# Antibody substitutions against queuine tRNA-ribosyltransferase

The target is queuine tRNA-ribosyltransferase from an Oscillospiraceae bacterium.

Target sequence: MPSRNARHGNLFTWNGIMNIMNAKYEKDPEPIDRHCGCPTCRSFSRAYIRHLFKAKEMLAMRLCVLHNLYFYNELMAKIRESIQNDSFDIFMESNVYRLGERI

Starting antibody Fv, with heavy chain (HC) and light chain (LC) each numbered sequentially: VH: QVQLQESGPGLVKPSETLSLTCTVSGYGFFFGHSWNWIRQPFGKGLEWMGYIDDDGDTYFNPSLKNRVTISRDTSKNQFSLKLSSVTAADTAVYYCARSLLDDIFDYWGQGTTVTVSS VL: DIQMTQSPSSLSASVGDRVTITCRASQDIFLFLNWYQQKPGKAPKLLIYYAEFLQSGVPSRFSGSGSGTDYTFTISSLQPEDIATYFCQQSWDDPLTFGGGTKLEIK

Here is the predicted structure of the unmutated complex.
């Protein structure tokens, strides 16, 4: 379980929780989450954000906060929609149990 | 849509253990959140006591670390506080609270007053 | 531990006034600073998170700013229902700590 999520590079994705400081992202040109519409994902790659953390730039923490807030709001919107459409159980089985896993 | 409600005895004798339970309704235990106890002595500021997260991991305020236990029962959507060896200094309003992203206390219970007195 | 020094400890102002409350952290907290409102007999309510973001349902007259160790909470035009105690809280490092509070009263 990540504590101090955004300030330590822990990022929520639809495939689970990543830590951007992991070496596997050093040259990764993809956004945090390919289908995320947040300002961070629209403009910056995993490699770039990781670089900012290594350089101790505060922009890194702001970019991560923006992404995590966007993800949370999107998740809550999808949960509300699934309840309205009487598909909450399906939504949970398809997605949400995986969201807490580290990748 | 999350609601938190504290419950437990309002009066505790010195040297005994204070025990409180927080019942969570709405979206219960869910990833990305931690479940906190925060207290406020009358007329004073807020003191964070500790949390238990969605994985069951705990962290306690070092000022209280030898006296605090926080636990959860996910089948009942509850988490609990035990504070051992209480004194009059532990008299306070006790709040349970959810922290979003471990950083932000976005939902609070109504608070319950616990008085430590003979 | 990160000490949060909040000032003033109390403040009296008129309806319509611009109100400013400050918090100073004992070290850089990198915008990990939240603001809460607590009305008498009630639990704190989140107003501002990450120094500058307005919580849903909070009136736009409330705002936050700052960086480093110095953070500011502002009510642009004080309303009667804003009588409360206001707290800052840092979330950069454990233990999480609160400022001492600012009790706001209407003249």
């Amino acid at each position: 379980m990540p504590s101090r999520n955004a300030r330590h590079g822990n990022l929520f994705t639809w495939n689970g929780i990543m830590n951007i400081m992991n070496a596997k992202y050093e040259k990764d040109p993809e956004p945090i989450d390919r289908h995320c519409g947040c300002p961070t994902c629209r403009s910056f790659s995993r490699a770039y954000i990781r670089h900012l953390f290594k350089a101790k730039e505060m922009l890194a923490m702001r970019l991560c906060v923006l992404h995590n807030l966007y993800f949370y709001n999107e998740l809550m919107a999808k949960i509300r929609e699934s309840i309205q459409n009487d598909s909450f159980d399906i939504f949970m089985e398809s997605n949400v149990y995986r969201l807490g896993e580290r990748i | 849509q999350v609601q938190l409600q504290e419950s437990g005895p309002g009066l505790v004798k010195p040297s005994e253990t204070l025990s409180l339970t927080c019942t969570v309704s709405g979206y219960g235990f869910f990833f990305g959140h931690s479940w906190n106890w925060i207290r406020q002595p009358f007329g004073k500021g807020l003191e964070w006591m500790g949390y238990i997260d969605d994985d069951g991991d705990t962290y306690f305020n070092p000022s209280l670390k030898n006296r605090v236990t926080i636990s959860r029962d996910t089948s009942k959507n509850q988490f609990s506080l035990k504070l051992s060896s209480v004194t009059a200094a532990d008299t306070a309003v006790y709040y349970c609270a959810r922290s979003l992203l471990d950083d932000i206390f976005d939902y609070w219970g109504q608070g319950t007053t616990v008085t430590v007195s003979s | 531990d990160i000490q949060m020094t909040q000032s003033p400890s109390s403040l009296s102002a008129s309806v319509g006034d611009r109100v400013t409350i400050t918090c100073r952290a004992s070290q850089d907290i990198f915008l990990f600073l939240n603001w809460y409102q607590q009305k008498p007999g009630k639990a704190p309510k989140l107003l501002i998170y990450y120094a500058e973001f307005l919580q849903s349902g909070v009136p736009s007259r409330f705002s936050g700013s700052g960086s480093g160790t110095d953070y500011t909470f502002t009510i642009s035009s004080l309303q009667p229902e804003d009588i409360a105690t206001y707290f800052c809280q840092q979330s950069w490092d454990d233990p999480l700590t609160f400022g001492g509070g600012t009790k706001l009263e209407i003249k």

All structures and binding outcomes here are computed predictions, not experimental measurements.

## Trial 1

Changing HC glycine 32 to leucine, in CDR-H1, improves predicted binding over the starting design. The glycine only grazes target Asn5 and Phe12, whereas the leucine packs against target Phe12 and Tyr72, probably filling vacant space beside these aromatic rings. HC Phe31, His33 and Asp102 also gain polar contacts with target Arg4, although some packing is lost elsewhere. This variant becomes the reference, the best design so far, on which the next trial builds.

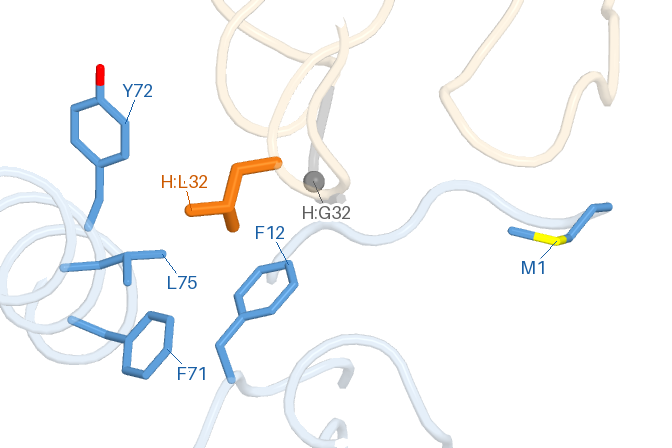
HC glycine 32 to leucine near target Phe12 and Tyr72, with the old side chain gray, the new one orange and target residues blue. Throughout, dashed lines are the polar contacts of just the one model drawn; the discussion ignores those that don't recur across predictions.

## Trial 2

HC arginine 98 to leucine (CDR-H3) is paired with LC glutamate 52 to leucine (CDR-L2), and predicted binding is greatly reduced. In the reference, HC Arg98 brushes target Tyr72, and LC Glu52 forms a salt bridge with target Arg62. Leucine cannot make that bridge, which may contribute, but the variant cannot be docked reliably and either substitution could be responsible. Neither is kept.

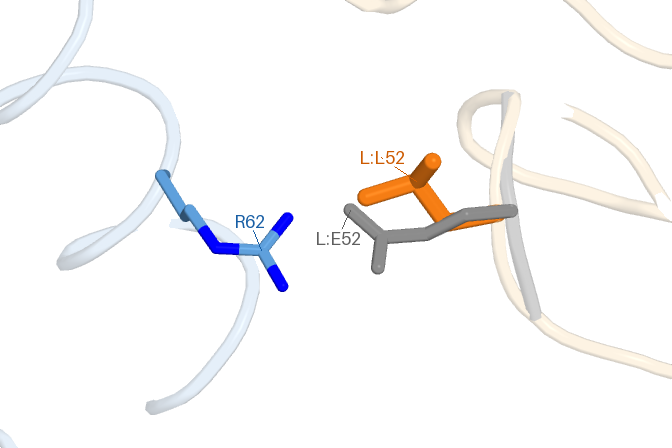
LC glutamate 52 to leucine near target Arg62, overlaid on the reference pose.

## Trial 3

With LC tyrosine 50 to threonine, in CDR-L2, predicted binding is sharply reduced. The tyrosine lies against Val65 and Leu69 on a target helix. The variant's placement is uncertain, but threonine is probably too short to cover this hydrophobic surface. The tyrosine stays.

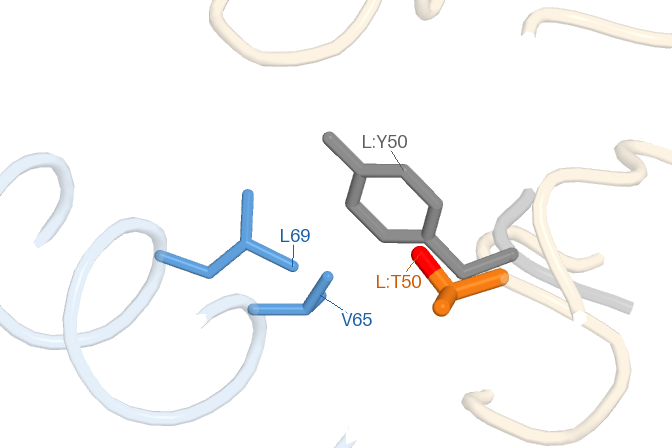
LC tyrosine 50 to threonine beside target Val65 and Leu69.

## Trial 4

HC aspartate 57 to glutamate, in CDR-H2, leaves predicted binding essentially unchanged. The aspartate rests against target Met1, while the longer glutamate finds no consistent partner. Contacts with target Arg4 are traded: HC Asp55 gains a salt bridge, HC Asp102 loses one, and HC His33 loses its backbone hydrogen bond. These shifts may offset one another, and the reference stands.

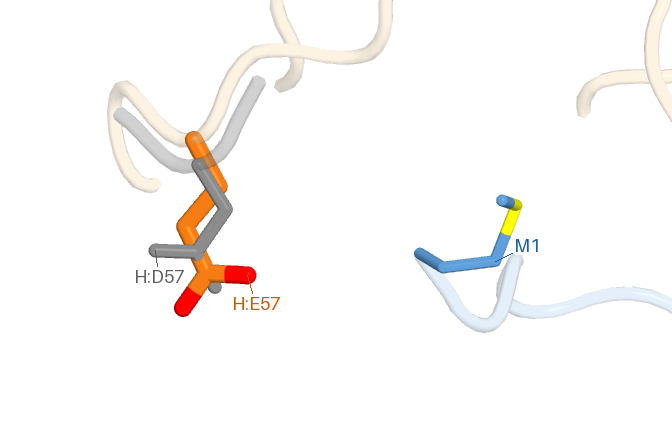
HC aspartate 57 to glutamate near target Met1.

## Trial 5

Combining HC tyrosine 27 to arginine (CDR-H1) with LC tyrosine 50 to isoleucine (CDR-L2) greatly reduces predicted binding. HC Tyr27 only skims target Ile79 and Met92, while LC Tyr50 covers target Val65 and Leu69. No dependable model of the new complex emerges. Trial 3 makes the loss of the LC ring a plausible cause, but placing arginine near hydrophobic residues could also hurt. Both substitutions are dropped.

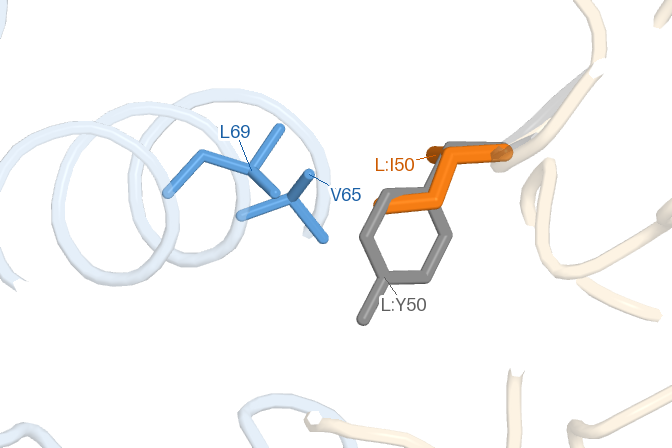
LC tyrosine 50 to isoleucine near target Val65 and Leu69, overlaid on the reference pose.

## Trial 6

When HC leucine 32 to glycine (CDR-H1) accompanies LC phenylalanine 53 to leucine (CDR-L2), predicted binding is strongly reduced. The first substitution removes the side chain that meets target Phe12 and Tyr72, reversing trial 1. The second shrinks the one lying on target Leu66 and Leu69. The resulting pose is unreliable, and this trial cannot separate their effects. The reference is retained.

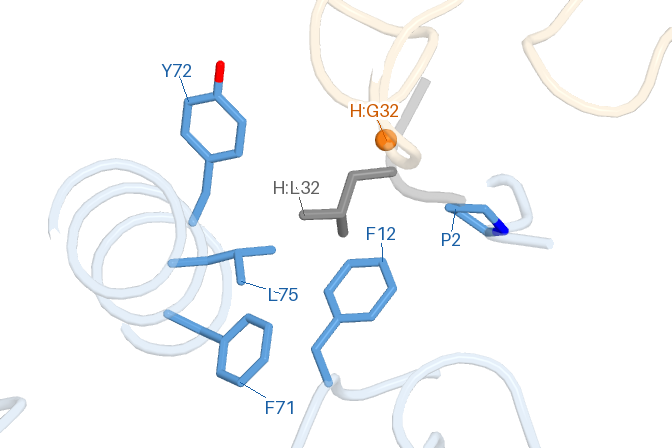
HC leucine 32 to glycine near target Phe12, Phe71 and Tyr72.

## Trial 7

HC aspartate 103 to arginine, in CDR-H3, reduces predicted binding by a wide margin. The aspartate packs against and hydrogen-bonds to target Asn5, in a stretch that also carries Arg4 and Arg7. The variant has no trustworthy pose, but a long, positive side chain probably suits this basic region poorly. The aspartate is kept.

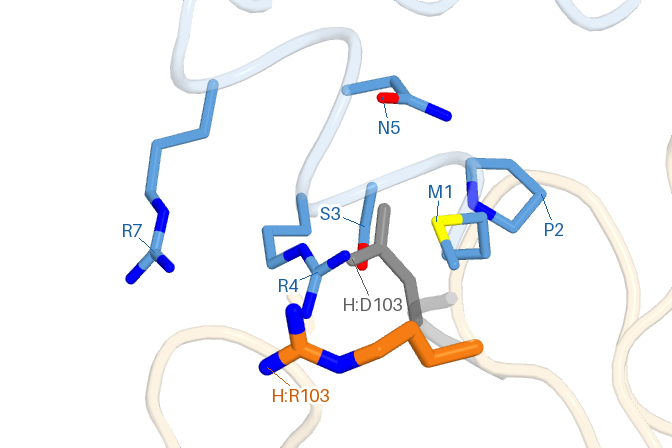
HC aspartate 103 to arginine near target Arg4, Asn5 and Arg7.

## Trial 8

LC leucine 31 to isoleucine (CDR-L1) and LC alanine 51 to isoleucine (CDR-L2) together improve predicted binding. LC Leu31 packs against target Met58, while LC Ile31 also reaches target Met61, Arg62 and Val65. LC Ala51 has no regular partner, and its replacement just brushes target Met58.

Isoleucine branches closer to the backbone than leucine, which may fit this helical surface better, though neither substitution is tested alone. Elsewhere, HC His33 exchanges its bond to target Arg4 for packing and a hydrogen bond with target Tyr72, and LC Phe53 leaves target Leu69. Both isoleucines enter the new reference.

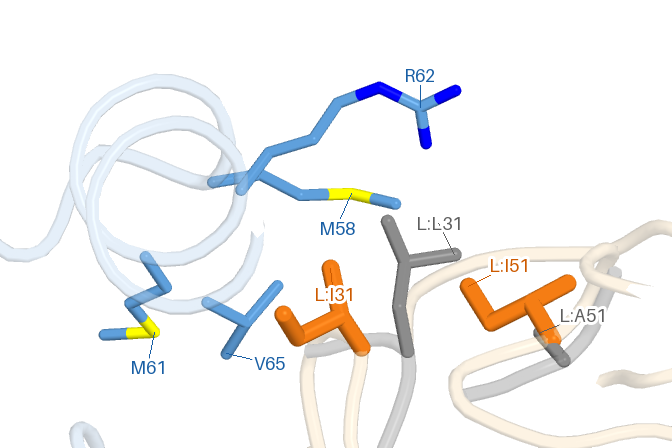
LC leucine 31 to isoleucine and LC alanine 51 to isoleucine near target Met58, Met61, Arg62 and Val65.

## Trial 9

After LC tryptophan 92 to arginine, in CDR-L3, predicted binding is greatly reduced. Both residues make a backbone hydrogen bond with target Arg7, but only the tryptophan packs against it and target Met61. The replacement brings a positive charge close to target Arg7, so repulsion and lost packing probably both count. A new salt bridge from HC Asp103 to that arginine does not compensate, and the tryptophan remains.

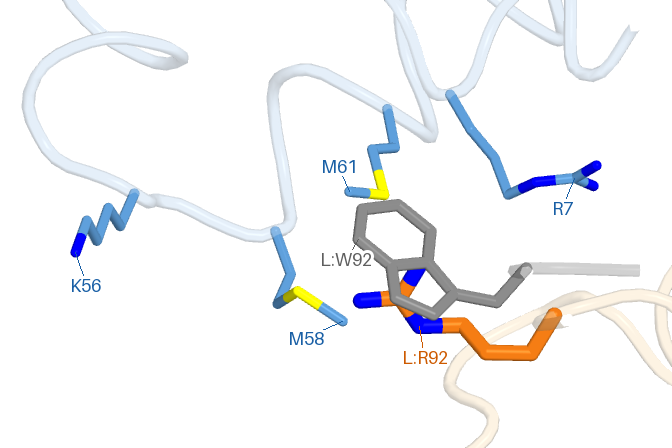
LC tryptophan 92 to arginine beside target Arg7 and Met61.

## Trial 10

LC phenylalanine 30 to glycine, in CDR-L1, leaves predicted binding about the same. The ring contacts target Lys56 and Met61, whereas glycine merely grazes target Met58. LC Ile31 loses some packing too, but LC Asp28 now meets target Met58 and LC Phe32 meets target Val65. Neighbors may therefore make up for the missing ring. The substitution is not adopted.

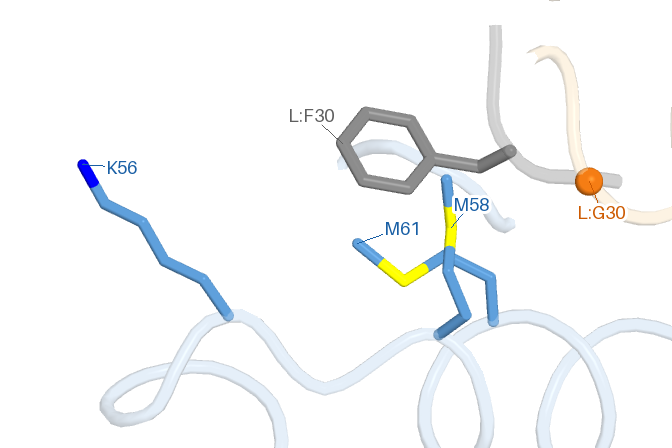
LC phenylalanine 30 to glycine near target Lys56, Met58 and Met61.

## Trial 11

With HC phenylalanine 30 to tyrosine (CDR-H1) and HC tyrosine 59 to phenylalanine (CDR-H2), predicted binding is effectively unchanged. HC Phe30 sits against target Leu75, Met76, Ile79 and Met92, while the tyrosine, with its added hydroxyl, contacts target Phe88 instead. Removing the hydroxyl at HC position 59 eliminates a hydrogen bond to the backbone of target Met1. Neither original arrangement appears essential, although opposing effects could cancel. The reference holds.

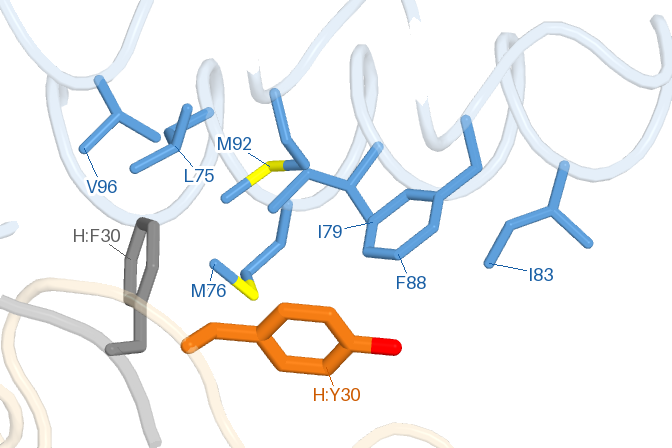
HC phenylalanine 30 to tyrosine near target Leu75, Met76, Ile79, Phe88 and Met92.

## Trial 12

Pairing HC phenylalanine 31 to isoleucine (CDR-H1) with LC aspartate 93 to glutamate (CDR-L3) makes no clear difference to predicted binding. The isoleucine keeps the phenylalanine's contact with target Leu99, but loses its packing against target Phe12 and Leu75 and its backbone hydrogen bond with target Arg4. At LC position 93, either acid only skims target Arg7. The contacts do not explain why the losses cost so little. Neither substitution is carried forward.

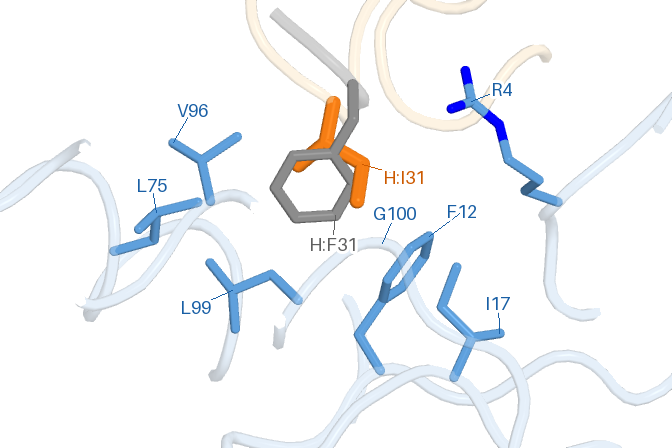
HC phenylalanine 31 to isoleucine near target Arg4, Phe12, Leu75 and Leu99.

## Trial 13

For HC aspartate 57 to glycine, in CDR-H2, predicted binding is virtually unchanged. In the current reference, the aspartate hydrogen-bonds to the backbone of target Met1, which glycine hardly reaches. Together with trial 4, this suggests that the contact adds little, perhaps because a chain end is mobile and exposed to water. The reference keeps its aspartate.

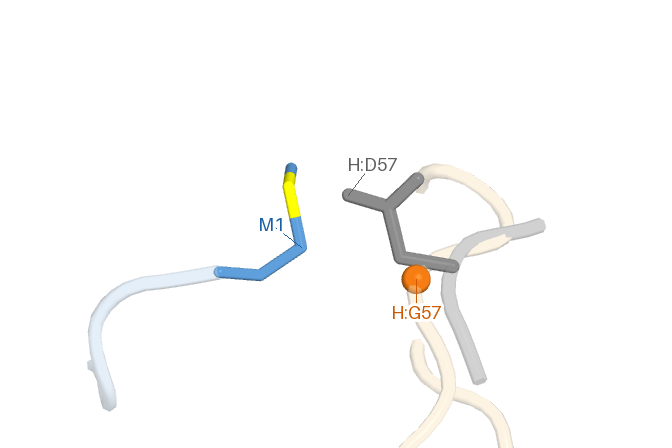
HC aspartate 57 to glycine near target Met1.

## Trial 14

LC tyrosine 50 to glutamate, in CDR-L2, reduces predicted binding substantially. Glutamate preserves the contact with target Val65 but loses target Leu69, which HC Leu101 picks up. LC Phe53 also comes away from target Leu66. A carboxylate is probably a poor cover for nonpolar side chains, and the threonine and isoleucine variants are likewise consistent with a need for a broad ring here. The tyrosine is retained.

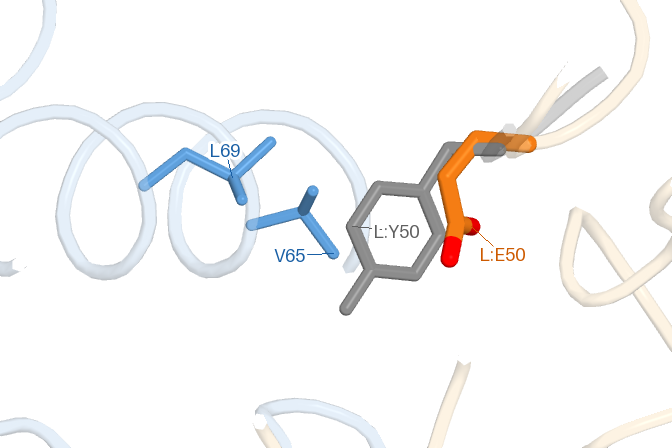
LC tyrosine 50 to glutamate beside target Val65 and Leu69.

## Trial 15

HC phenylalanine 30 to isoleucine, in CDR-H1, improves predicted binding. Of the ring's partners, target Leu75, Met76, Ile79 and Met92, the isoleucine keeps only Met76. Nearby, HC Tyr27 gains packing against target Met76 and Ile83, while HC Phe31 loses target Leu75. A smaller side chain may let the neighboring tyrosine settle onto the helix, room that the bulky replacement in trial 11 would not provide. This variant becomes the reference.

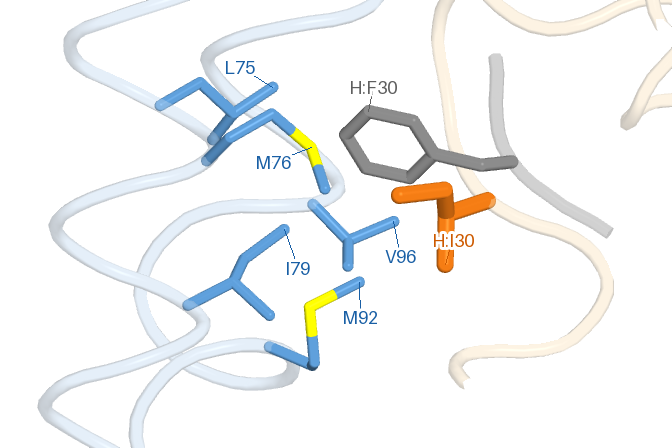
HC phenylalanine 30 to isoleucine near target Leu75, Met76, Ile79 and Met92.

## Trial 16

LC phenylalanine 53 to leucine, in CDR-L2, leaves predicted binding roughly unchanged. The ring packs against target Leu66, whereas leucine makes only glancing contact with target Leu69. This tolerance points toward HC Gly32 as a cause of the loss in trial 6, although the reference has since changed and the two substitutions may have interacted. The phenylalanine stays.

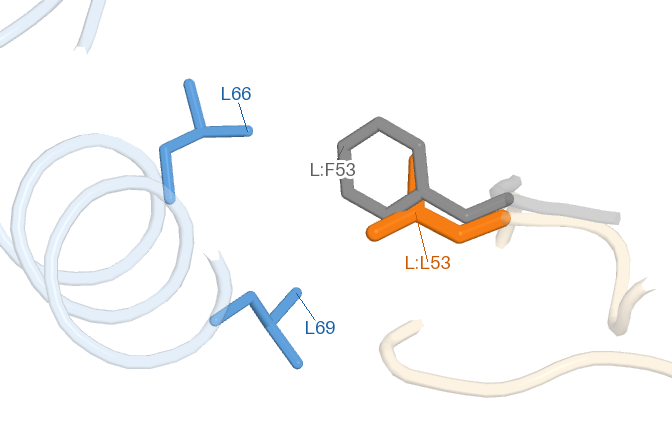
LC phenylalanine 53 to leucine near target Leu66 and Leu69.

## The resulting design

The best design is the reference from trial 15. It carries HC phenylalanine 30 to isoleucine, HC glycine 32 to leucine, LC leucine 31 to isoleucine and LC alanine 51 to isoleucine. Its predicted binding is greatly improved over the start, and its interface is modelled with confidence.

Final sequences: VH: QVQLQESGPGLVKPSETLSLTCTVSGYGFIFLHSWNWIRQPFGKGLEWMGYIDDDGDTYFNPSLKNRVTISRDTSKNQFSLKLSSVTAADTAVYYCARSLLDDIFDYWGQGTTVTVSS VL: DIQMTQSPSSLSASVGDRVTITCRASQDIFIFLNWYQQKPGKAPKLLIYYIEFLQSGVPSRFSGSGSGTDYTFTISSLQPEDIATYFCQQSWDDPLTFGGGTKLEIK

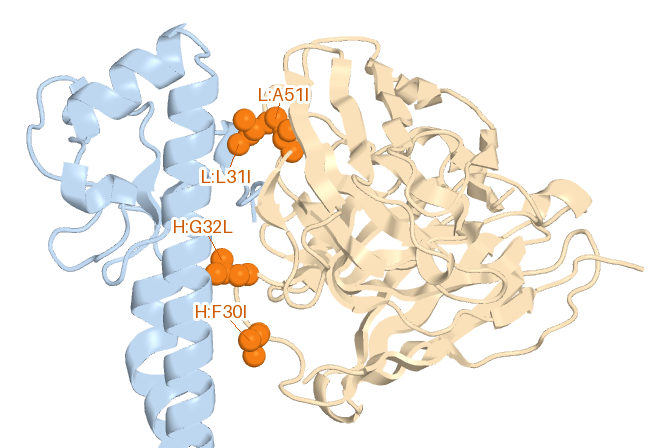
The final complex, with the target pale blue, the binder pale orange and side chains that differ from the start as orange spheres.

## What this target wants from a binder

The predictions favor well-fitted hydrophobic side chains along the target's helices. Leucine at HC 32 packs against target Phe12, Phe71 and Tyr72, and isoleucine at HC 30 sits beside HC Tyr27 on target Met76. Isoleucines at LC 31 and 51 are favored as a pair, with the former covering target Met58, Met61 and Val65. Large aromatics are preferred at LC 50, where tyrosine spans target Val65 and Leu69, and at LC 92, where tryptophan meets target Arg7 and Met61.

Near the target's basic N-terminal stretch, the predictions favor keeping HC Asp103 against target Asn5. Keeping HC Arg98 by target Tyr72 and LC Glu52 by target Arg62 is also prudent, though they are tested only together.

HC 57 and LC 30 and 53 appear more forgiving. The changes to avoid, on these predictions, are returning to glycine at HC 32, putting a small or charged residue at LC 50, and introducing arginine at HC 103 or LC 92, close to the target's own arginines.